Designing a minibinder against a ThiamineS protein

A phenylalanine stands near the end of the target chain, between a pair of prolines and a short, glycine-rich tail. Its ring belongs to a site that also includes several strands, neighbouring loops and a helical glutamate. The target is a ThiamineS protein from Micrococcales, possibly a single domain of it, and the binder is a helical minibinder of 76 residues.

Target sequence: MAELHTRTAPGGTAGVDGRDRAPRTVTVRYFAAAEEVTGRSEEELVVAGGTIRDLRAALLARYGDAMGAVVRTGSFLVDGVVETDDAAPLAGRVDVLPPFAGG

Starting binder: SREKLERLFEKMRRIGRRHGKDAADAIDSVIEGHEARGEDTPAADARLMRTFRGVGPIISPAMAREVDAEVEKYLN

Predicted complex (target, then binder):
């Protein structure tokens, strides 16, 4: 688990901006192929950095290459809102929606 | 209005159930998220409609069509 306190800023360039936030606990719900990869329908994760990009990295680190394929092409709902921007902030709940196989 | 929105939620939940567990759960997640934020503004309403339209294609083209139709009825 990556632990990042608000005042901890390796590298120390800007030091006080949006990437310097305390880790947050996110309830992550998994659908379809994501549920199959993780073996669960949801879990709480502590995510450093606080953005969709950070969540993608945490999921890949936790679940490996099978999850990598899922999150690369999938979509995220953040508190029930579709977010397509990797820089978008996380919130209390995120749903991982891999694309359906089209046929 | 609130009554109109709740009718839309009922229709969306019904669409989700017709398209499987993942579809139903995704629709419920959108509704739960909107309600938890407690926002009652035109901006929040517009964001909700965009999100419904975003979920349908993730599930299937058929669901996307049903969702889009209900969103259009709600907005018109």
């Amino acid at each position: 688990m990556a632990e990042l306190h608000t005042r901890t800023a390796p590298g120390g360039t800007a030091g006080v901006d949006g990437r310097d936030r305390a880790p947050r606990t996110v309830t992550v719900r998994y659908f379809a192929a994501a549920e199959e990869v993780t073996g669960r329908s949801e879990e709480e994760l502590v995510v450093a950095g606080g953005t969709i990009r950070d969540l993608r990295a945490a999921l890949l680190a936790r679940y490996g290459d099978a999850m990598g394929a899922v999150v690369r092409t999938g979509s995220f709902l953040v508190d029930g809102v579709v977010e397509t921007d990797d820089a978008a902030p996380l919130a209390g709940r995120v749903d991982v929606l891999p694309p359906f196989a089209g046929g | 209005s609130r009554e109109k929105l709740e009718r839309l939620f009922e229709k969306m939940r019904r669409i989700g159930r017709r398209h499987g567990k993942d579809a139903a759960d995704a629709i419920d997640s959108v509704i739960e998220g909107h309600e938890a934020r407690g926002e009652d503004t035109p901006a929040a309403d517009a964001r909700l409609m965009r999100t419904f339209r975003g979920v349908g294609p993730i599930i299937s083209p058929a669901m996307a069509r049903e969702v889009d139709a209900e969103v259009e009825k709600y907005l018109n």

Every structure and outcome here comes from computer models of the complex, and none is measured. Each trial mutates the best design so far, called the current lead, and is compared with it.

Trial 1. T51S, in binder helix 3, is predicted to be advantageous. The starting design has no reliable placement on the target, whereas Ser51 now rests against target Val82 and hydrogen-bonds to its backbone. A small polar side chain plausibly suits this exposed stretch of main chain, though the contacts do not show why serine outdoes the similar threonine. This design becomes the current lead.

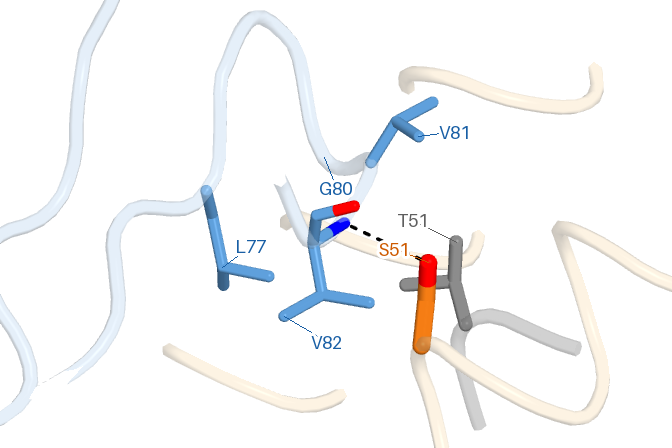
T51S beside target Leu77, Gly80, Val81 and Val82, with the old side chain gray, the new one orange and the target's residues blue. These views use one predicted model apiece and draw its polar contacts as dashes; the text counts only contacts that most of the models share.

Trial 2. With R50D, also in helix 3, predicted binding is essentially unchanged. Arg50 only grazes target Val82, and Asp50 makes no lasting contact, which suggests a peripheral position. The model also loses the Ser51 hydrogen bond and the contact of binder Val30 with target Leu77, at no evident cost. Arg50 stays.

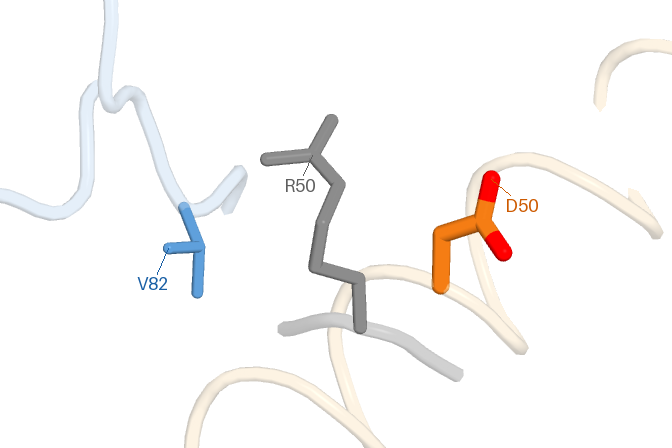
R50D with target Val82.

Trial 3. D25G/S29L/S51A/I58E gives a much poorer predicted binder, with no dependable docking arrangement. In helix 2, Asp25 merely brushes target Arg29, while Ser29 hydrogen-bonds to target Asp95. In helix 3, Ser51 holds the target's Val82 backbone and Ile58 lies against target Leu97. The mutations remove both serine hydroxyls, put flexible glycine in a helix and bring a charge to a hydrophobic contact. Any of these could contribute, and none is kept.

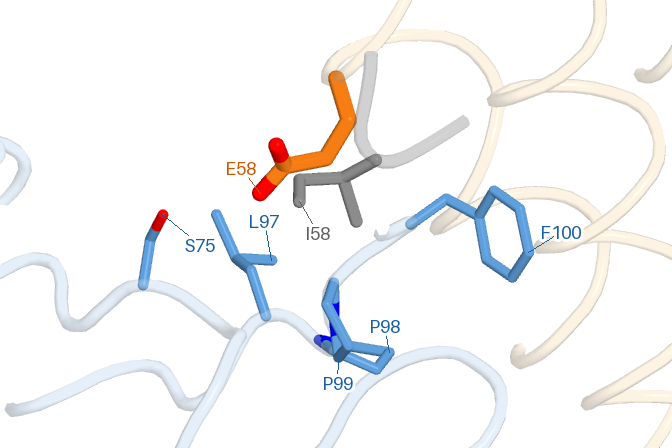
I58E with target Ser75, Leu97, Pro98, Pro99 and Phe100.

Trial 4. A26W, in helix 2, comes out behind in the prediction. Ala26 lightly touches target Phe31 and Leu77, and with tryptophan the binder can no longer be placed with confidence. An aromatic ring might seem a natural partner for these residues, but there is probably too little room for one. Alanine is retained.

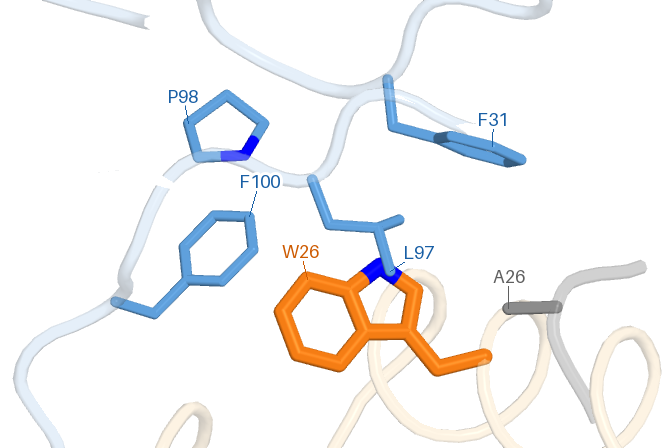
A26W with target Phe31, Leu97, Pro98 and Phe100.

Trial 5. Predicted binding is greatly improved by D25R, in helix 2. Where Asp25 only skims target Arg29, Arg25 lies against target Phe31, hydrogen-bonds to the Tyr30 backbone and forms a salt bridge with Glu35. Its long chain and charged tip appear to outweigh the nearby positive charge of Arg29. Elsewhere, binder Asp22 gains contact with target Ala32 and Phe100, and Ile58 also reaches Phe100, while Val30 leaves target Leu77. This is the new current lead.

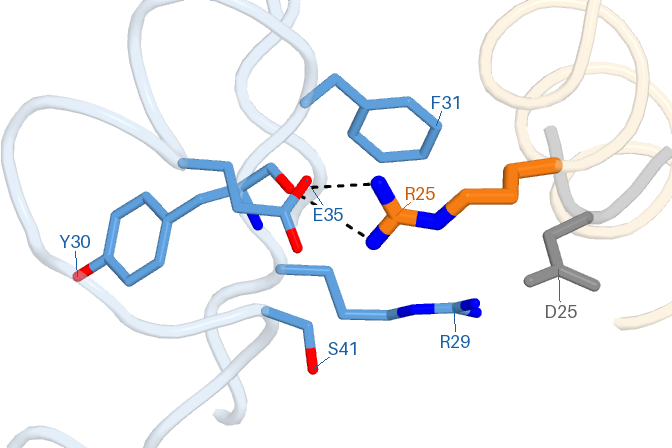
D25R with target Arg29, Tyr30, Phe31, Glu35 and Ser41.

Trial 6. D40T/R47E is a better predicted binder. Position 40, in a binder loop, has no persistent target contact with either residue, and position 47, in helix 3, leans on target Val81 as both arginine and glutamate. The contacts therefore do not explain the gain, and neither mutation can be credited alone. Both are carried forward.

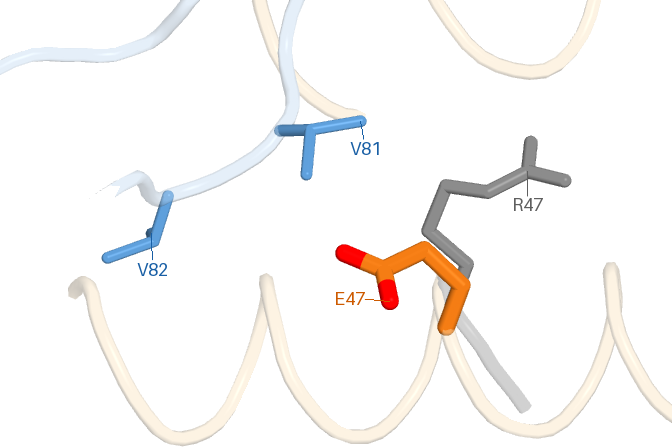
R47E with target Val81 and Val82.

Trial 7. E32D/S51D/P57K/S60G is predicted to be beneficial. Asp51 keeps the hydrogen bond to the target's Val82 backbone and adds packing against Val81; a carboxylate is a good acceptor for a backbone NH. In helix 2, shortening Glu32 to aspartate gives up a salt bridge with target Arg93. Positions 57, in helix 3, and 60, in a loop, have no regular target contact before or after, although replacing proline could steady the helix. The individual contributions are unresolved, and all four join the current lead.

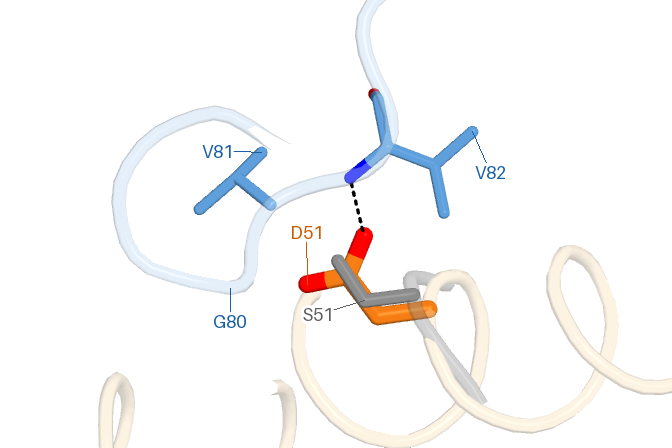
S51D with target Gly80, Val81 and Val82.

Trial 8. I58L, in helix 3, is predicted to be damaging. Ile58 fits against target Ser75, Leu97 and Phe100, but Leu58 reaches only Ser75. The two side chains have the same size and similar hydrophobicity, so shape is the likely cause: moving the branch point outward seems to spoil the fit to the hydrophobic patch. Isoleucine remains.

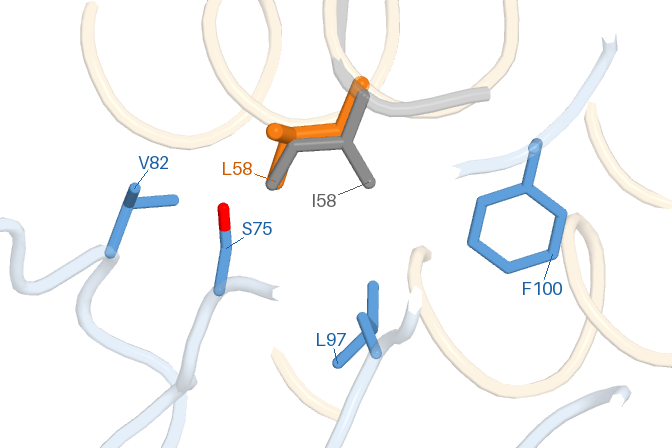
I58L with target Ser75, Val82, Leu97 and Phe100.

Trial 9. R25D/E47R/D51T/G60S, which restores four starting residues, comes out far behind in the prediction. Asp25 still touches target Phe31, but the hydrogen bond to the Tyr30 backbone gives way to a backbone hydrogen bond with target Arg29. Thr51 keeps the Val81 contact and Val82 hydrogen bond, and also packs against Val82. Position 47, by now out of steady contact, just brushes Val81 as arginine, and position 60 stays clear of the target. Trial 5 makes the loss of Arg25 the main suspect, though this trial cannot isolate it. The current lead stands.

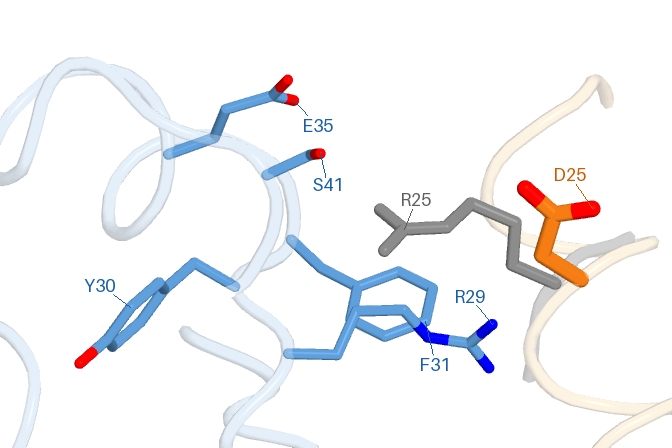
R25D with target Arg29, Tyr30, Phe31, Glu35 and Ser41.

Trial 10. D22L, in helix 2, sharply reduces predicted binding and leaves the binder's position uncertain. Asp22 nestles against target Phe31, Ala32 and Phe100 and hydrogen-bonds to the Ala32 backbone, despite lying near the negative Glu35. Leucine might suit the aromatic neighbours, but its side chain cannot hydrogen-bond, and that polar link may be what locates the helix. The mutation is dropped.

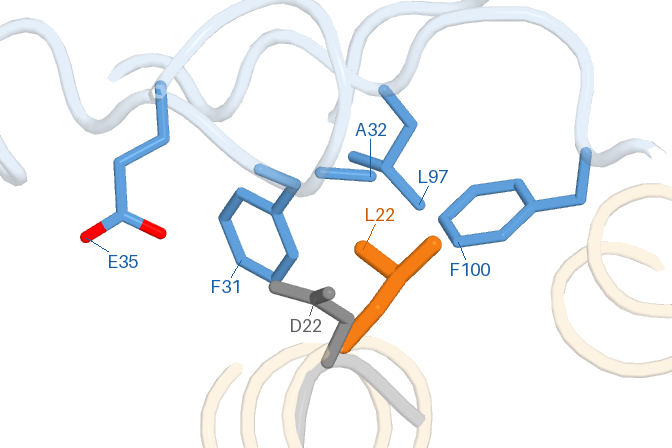
D22L laid onto the earlier design's pose, with target Phe31, Ala32, Glu35, Leu97 and Phe100.

Trial 11. D22R is predicted to be strongly deleterious, and no trustworthy complex emerges. Arginine could in principle turn the repulsion from target Glu35 into attraction, but it is much longer than aspartate and donates hydrogen bonds instead of accepting them. Together with trial 10, this suggests that the space by target Phe31, Ala32 and Phe100 calls for a compact acceptor. Asp22 is kept.

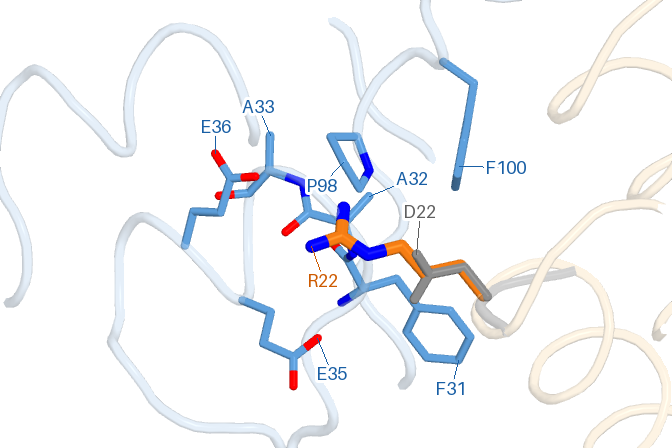
D22R laid onto the earlier design's pose, with target Phe31, Ala32, Ala33, Glu35, Glu36, Pro98 and Phe100.

Trial 12. P61A, in helix 4, is predicted to be tolerated, with no clear gain or loss. Pro61 has only a glancing contact with target Gly102, and Ala61 has no stable one. This encounter with the target's tail seems to matter little, and the current lead keeps proline.

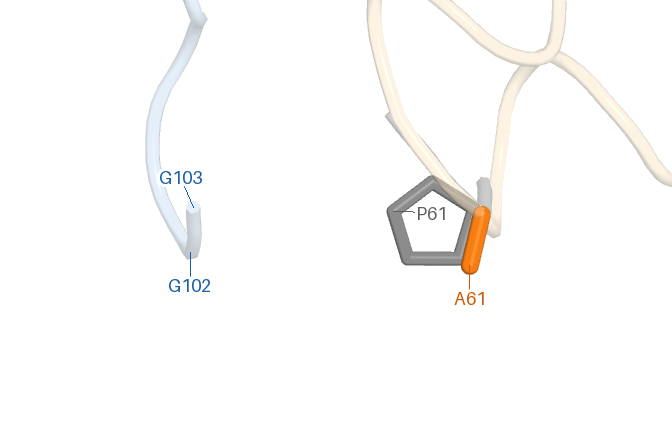
P61A with target Gly102 and Gly103.

Trial 13. For A26N/R37K/D51E/P61L, predicted binding is greatly reduced, and the model finds no convincing placement. Asparagine puts a larger, polar group where Ala26 grazes target Phe31, Leu77 and Leu97. Lysine replaces Arg37 of helix 2, which hydrogen-bonds to the target's Asp79 backbone. Glutamate lengthens the side chain serving Val81 and Val82, and leucine replaces the proline by Gly102. Even conservative swaps can misplace a hydrogen bond, but the cause cannot be assigned here. All four are discarded.

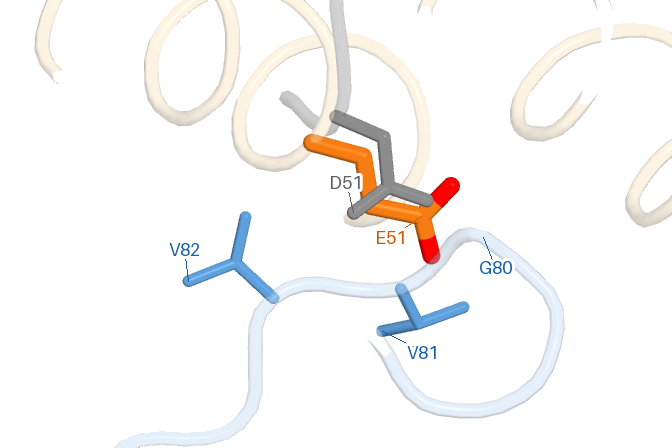
D51E with target Gly80, Val81 and Val82.

Trial 14. V55Q, in helix 3, makes a far poorer predicted binder. Val55 sits against target Leu77, a simple meeting of nonpolar side chains, whereas the glutamine variant has no well-defined bound position. A longer side chain with a polar amide probably fits badly here and lacks hydrogen-bonding partners. Valine stays.

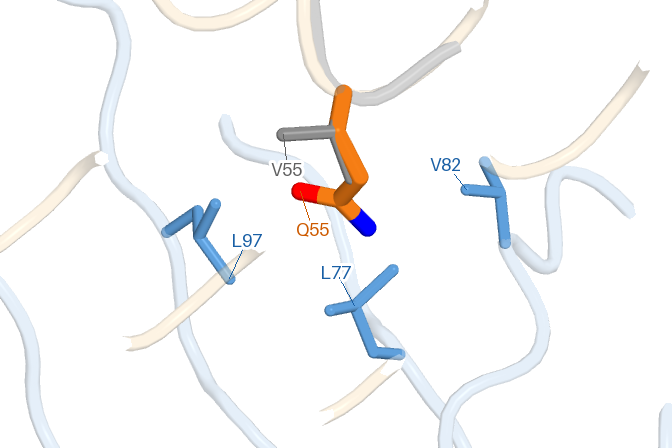
V55Q laid onto the earlier design's pose, with target Leu77, Val82 and Leu97.

Trial 15. R37I/I59K is predicted to be severely damaging, and the docking again becomes unreliable. Isoleucine cannot make the side-chain hydrogen bond that Arg37 offers the target's Asp79 backbone. Lysine brings a charge to the spot where Ile59, in helix 3, packs against target Phe100. Either change or both could be responsible, and neither is adopted.

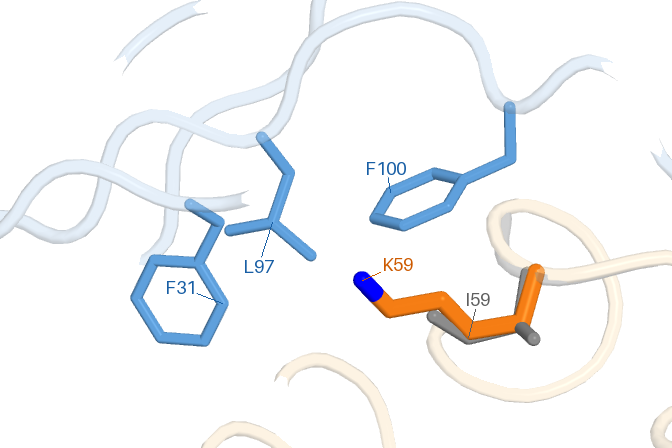
I59K laid onto the earlier design's pose, with target Phe31, Leu97 and Phe100.

Trial 16. P61N is predicted to be neutral. The faint contact of Pro61 with target Gly102 becomes a hydrogen bond between the two backbones. As in trial 12, the position seems indifferent, perhaps because a bond to a flexible tail is worth little. The current lead is unchanged.

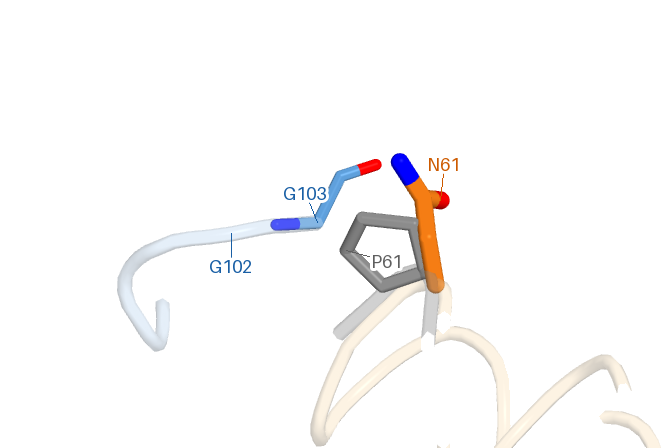
P61N with target Gly102 and Gly103.

Trial 17. D51R comes out far behind in the prediction. Asp51 packs on target Val81 and hydrogen-bonds to the Val82 backbone, while the arginine variant cannot be positioned reliably. Serine, threonine and aspartate all make that bond in at least some models, and all are short and able to accept one. Arginine is neither, which may explain the loss. Aspartate is retained.

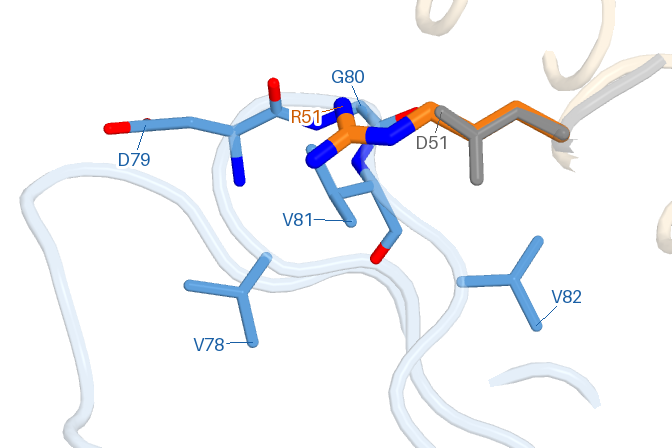
D51R laid onto the earlier design's pose, with target Val78, Asp79, Gly80, Val81 and Val82.

The best design overall is the one from trial 7, carrying D25R/E32D/D40T/R47E/T51D/P57K/S60G. It is a far better predicted binder than the starting design, and its interface is modelled with confidence.

Final binder: SREKLERLFEKMRRIGRRHGKDAARAIDSVIDGHEARGETTPAADAELMRDFRGVGKIIGPAMAREVDAEVEKYLN

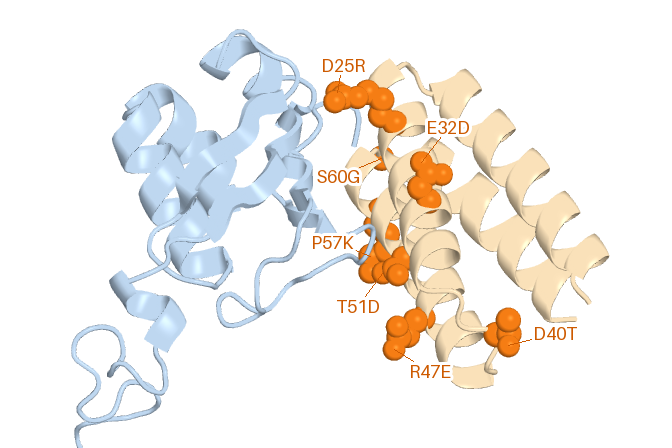
The whole final complex, with the target pale blue, the binder pale orange and the side chains that differ from the start as orange spheres.

The predictions favor a binder whose helices 2 and 3 cover a hydrophobic patch and make hydrogen bonds to the target backbone around it. On helix 2, they favor arginine at 25, reaching target Tyr30 and Phe31, aspartate at 22, beside Ala32 and Phe100, and a small residue at 26. In the final model, binder Lys21 takes the salt bridge to target Glu35, Ser29 bonds to Asp95, and Arg37 bonds to the Asp79 backbone, although none of these three is tested alone.

On helix 3, the predictions favor a short hydrogen-bond acceptor at 51 for the target's Val82 backbone, valine at 55 against Leu77, and isoleucine at 58 against Ser75, Leu97 and Phe100. Ile59 adds nonpolar packing on Phe100, though it is only changed alongside another mutation. Positions 50 and 61 look permissive. What the predictions disfavor is bulk at 26, leucine or arginine at 22, arginine at 51, a long polar side chain at 55, and even the change of branching from isoleucine to leucine at 58.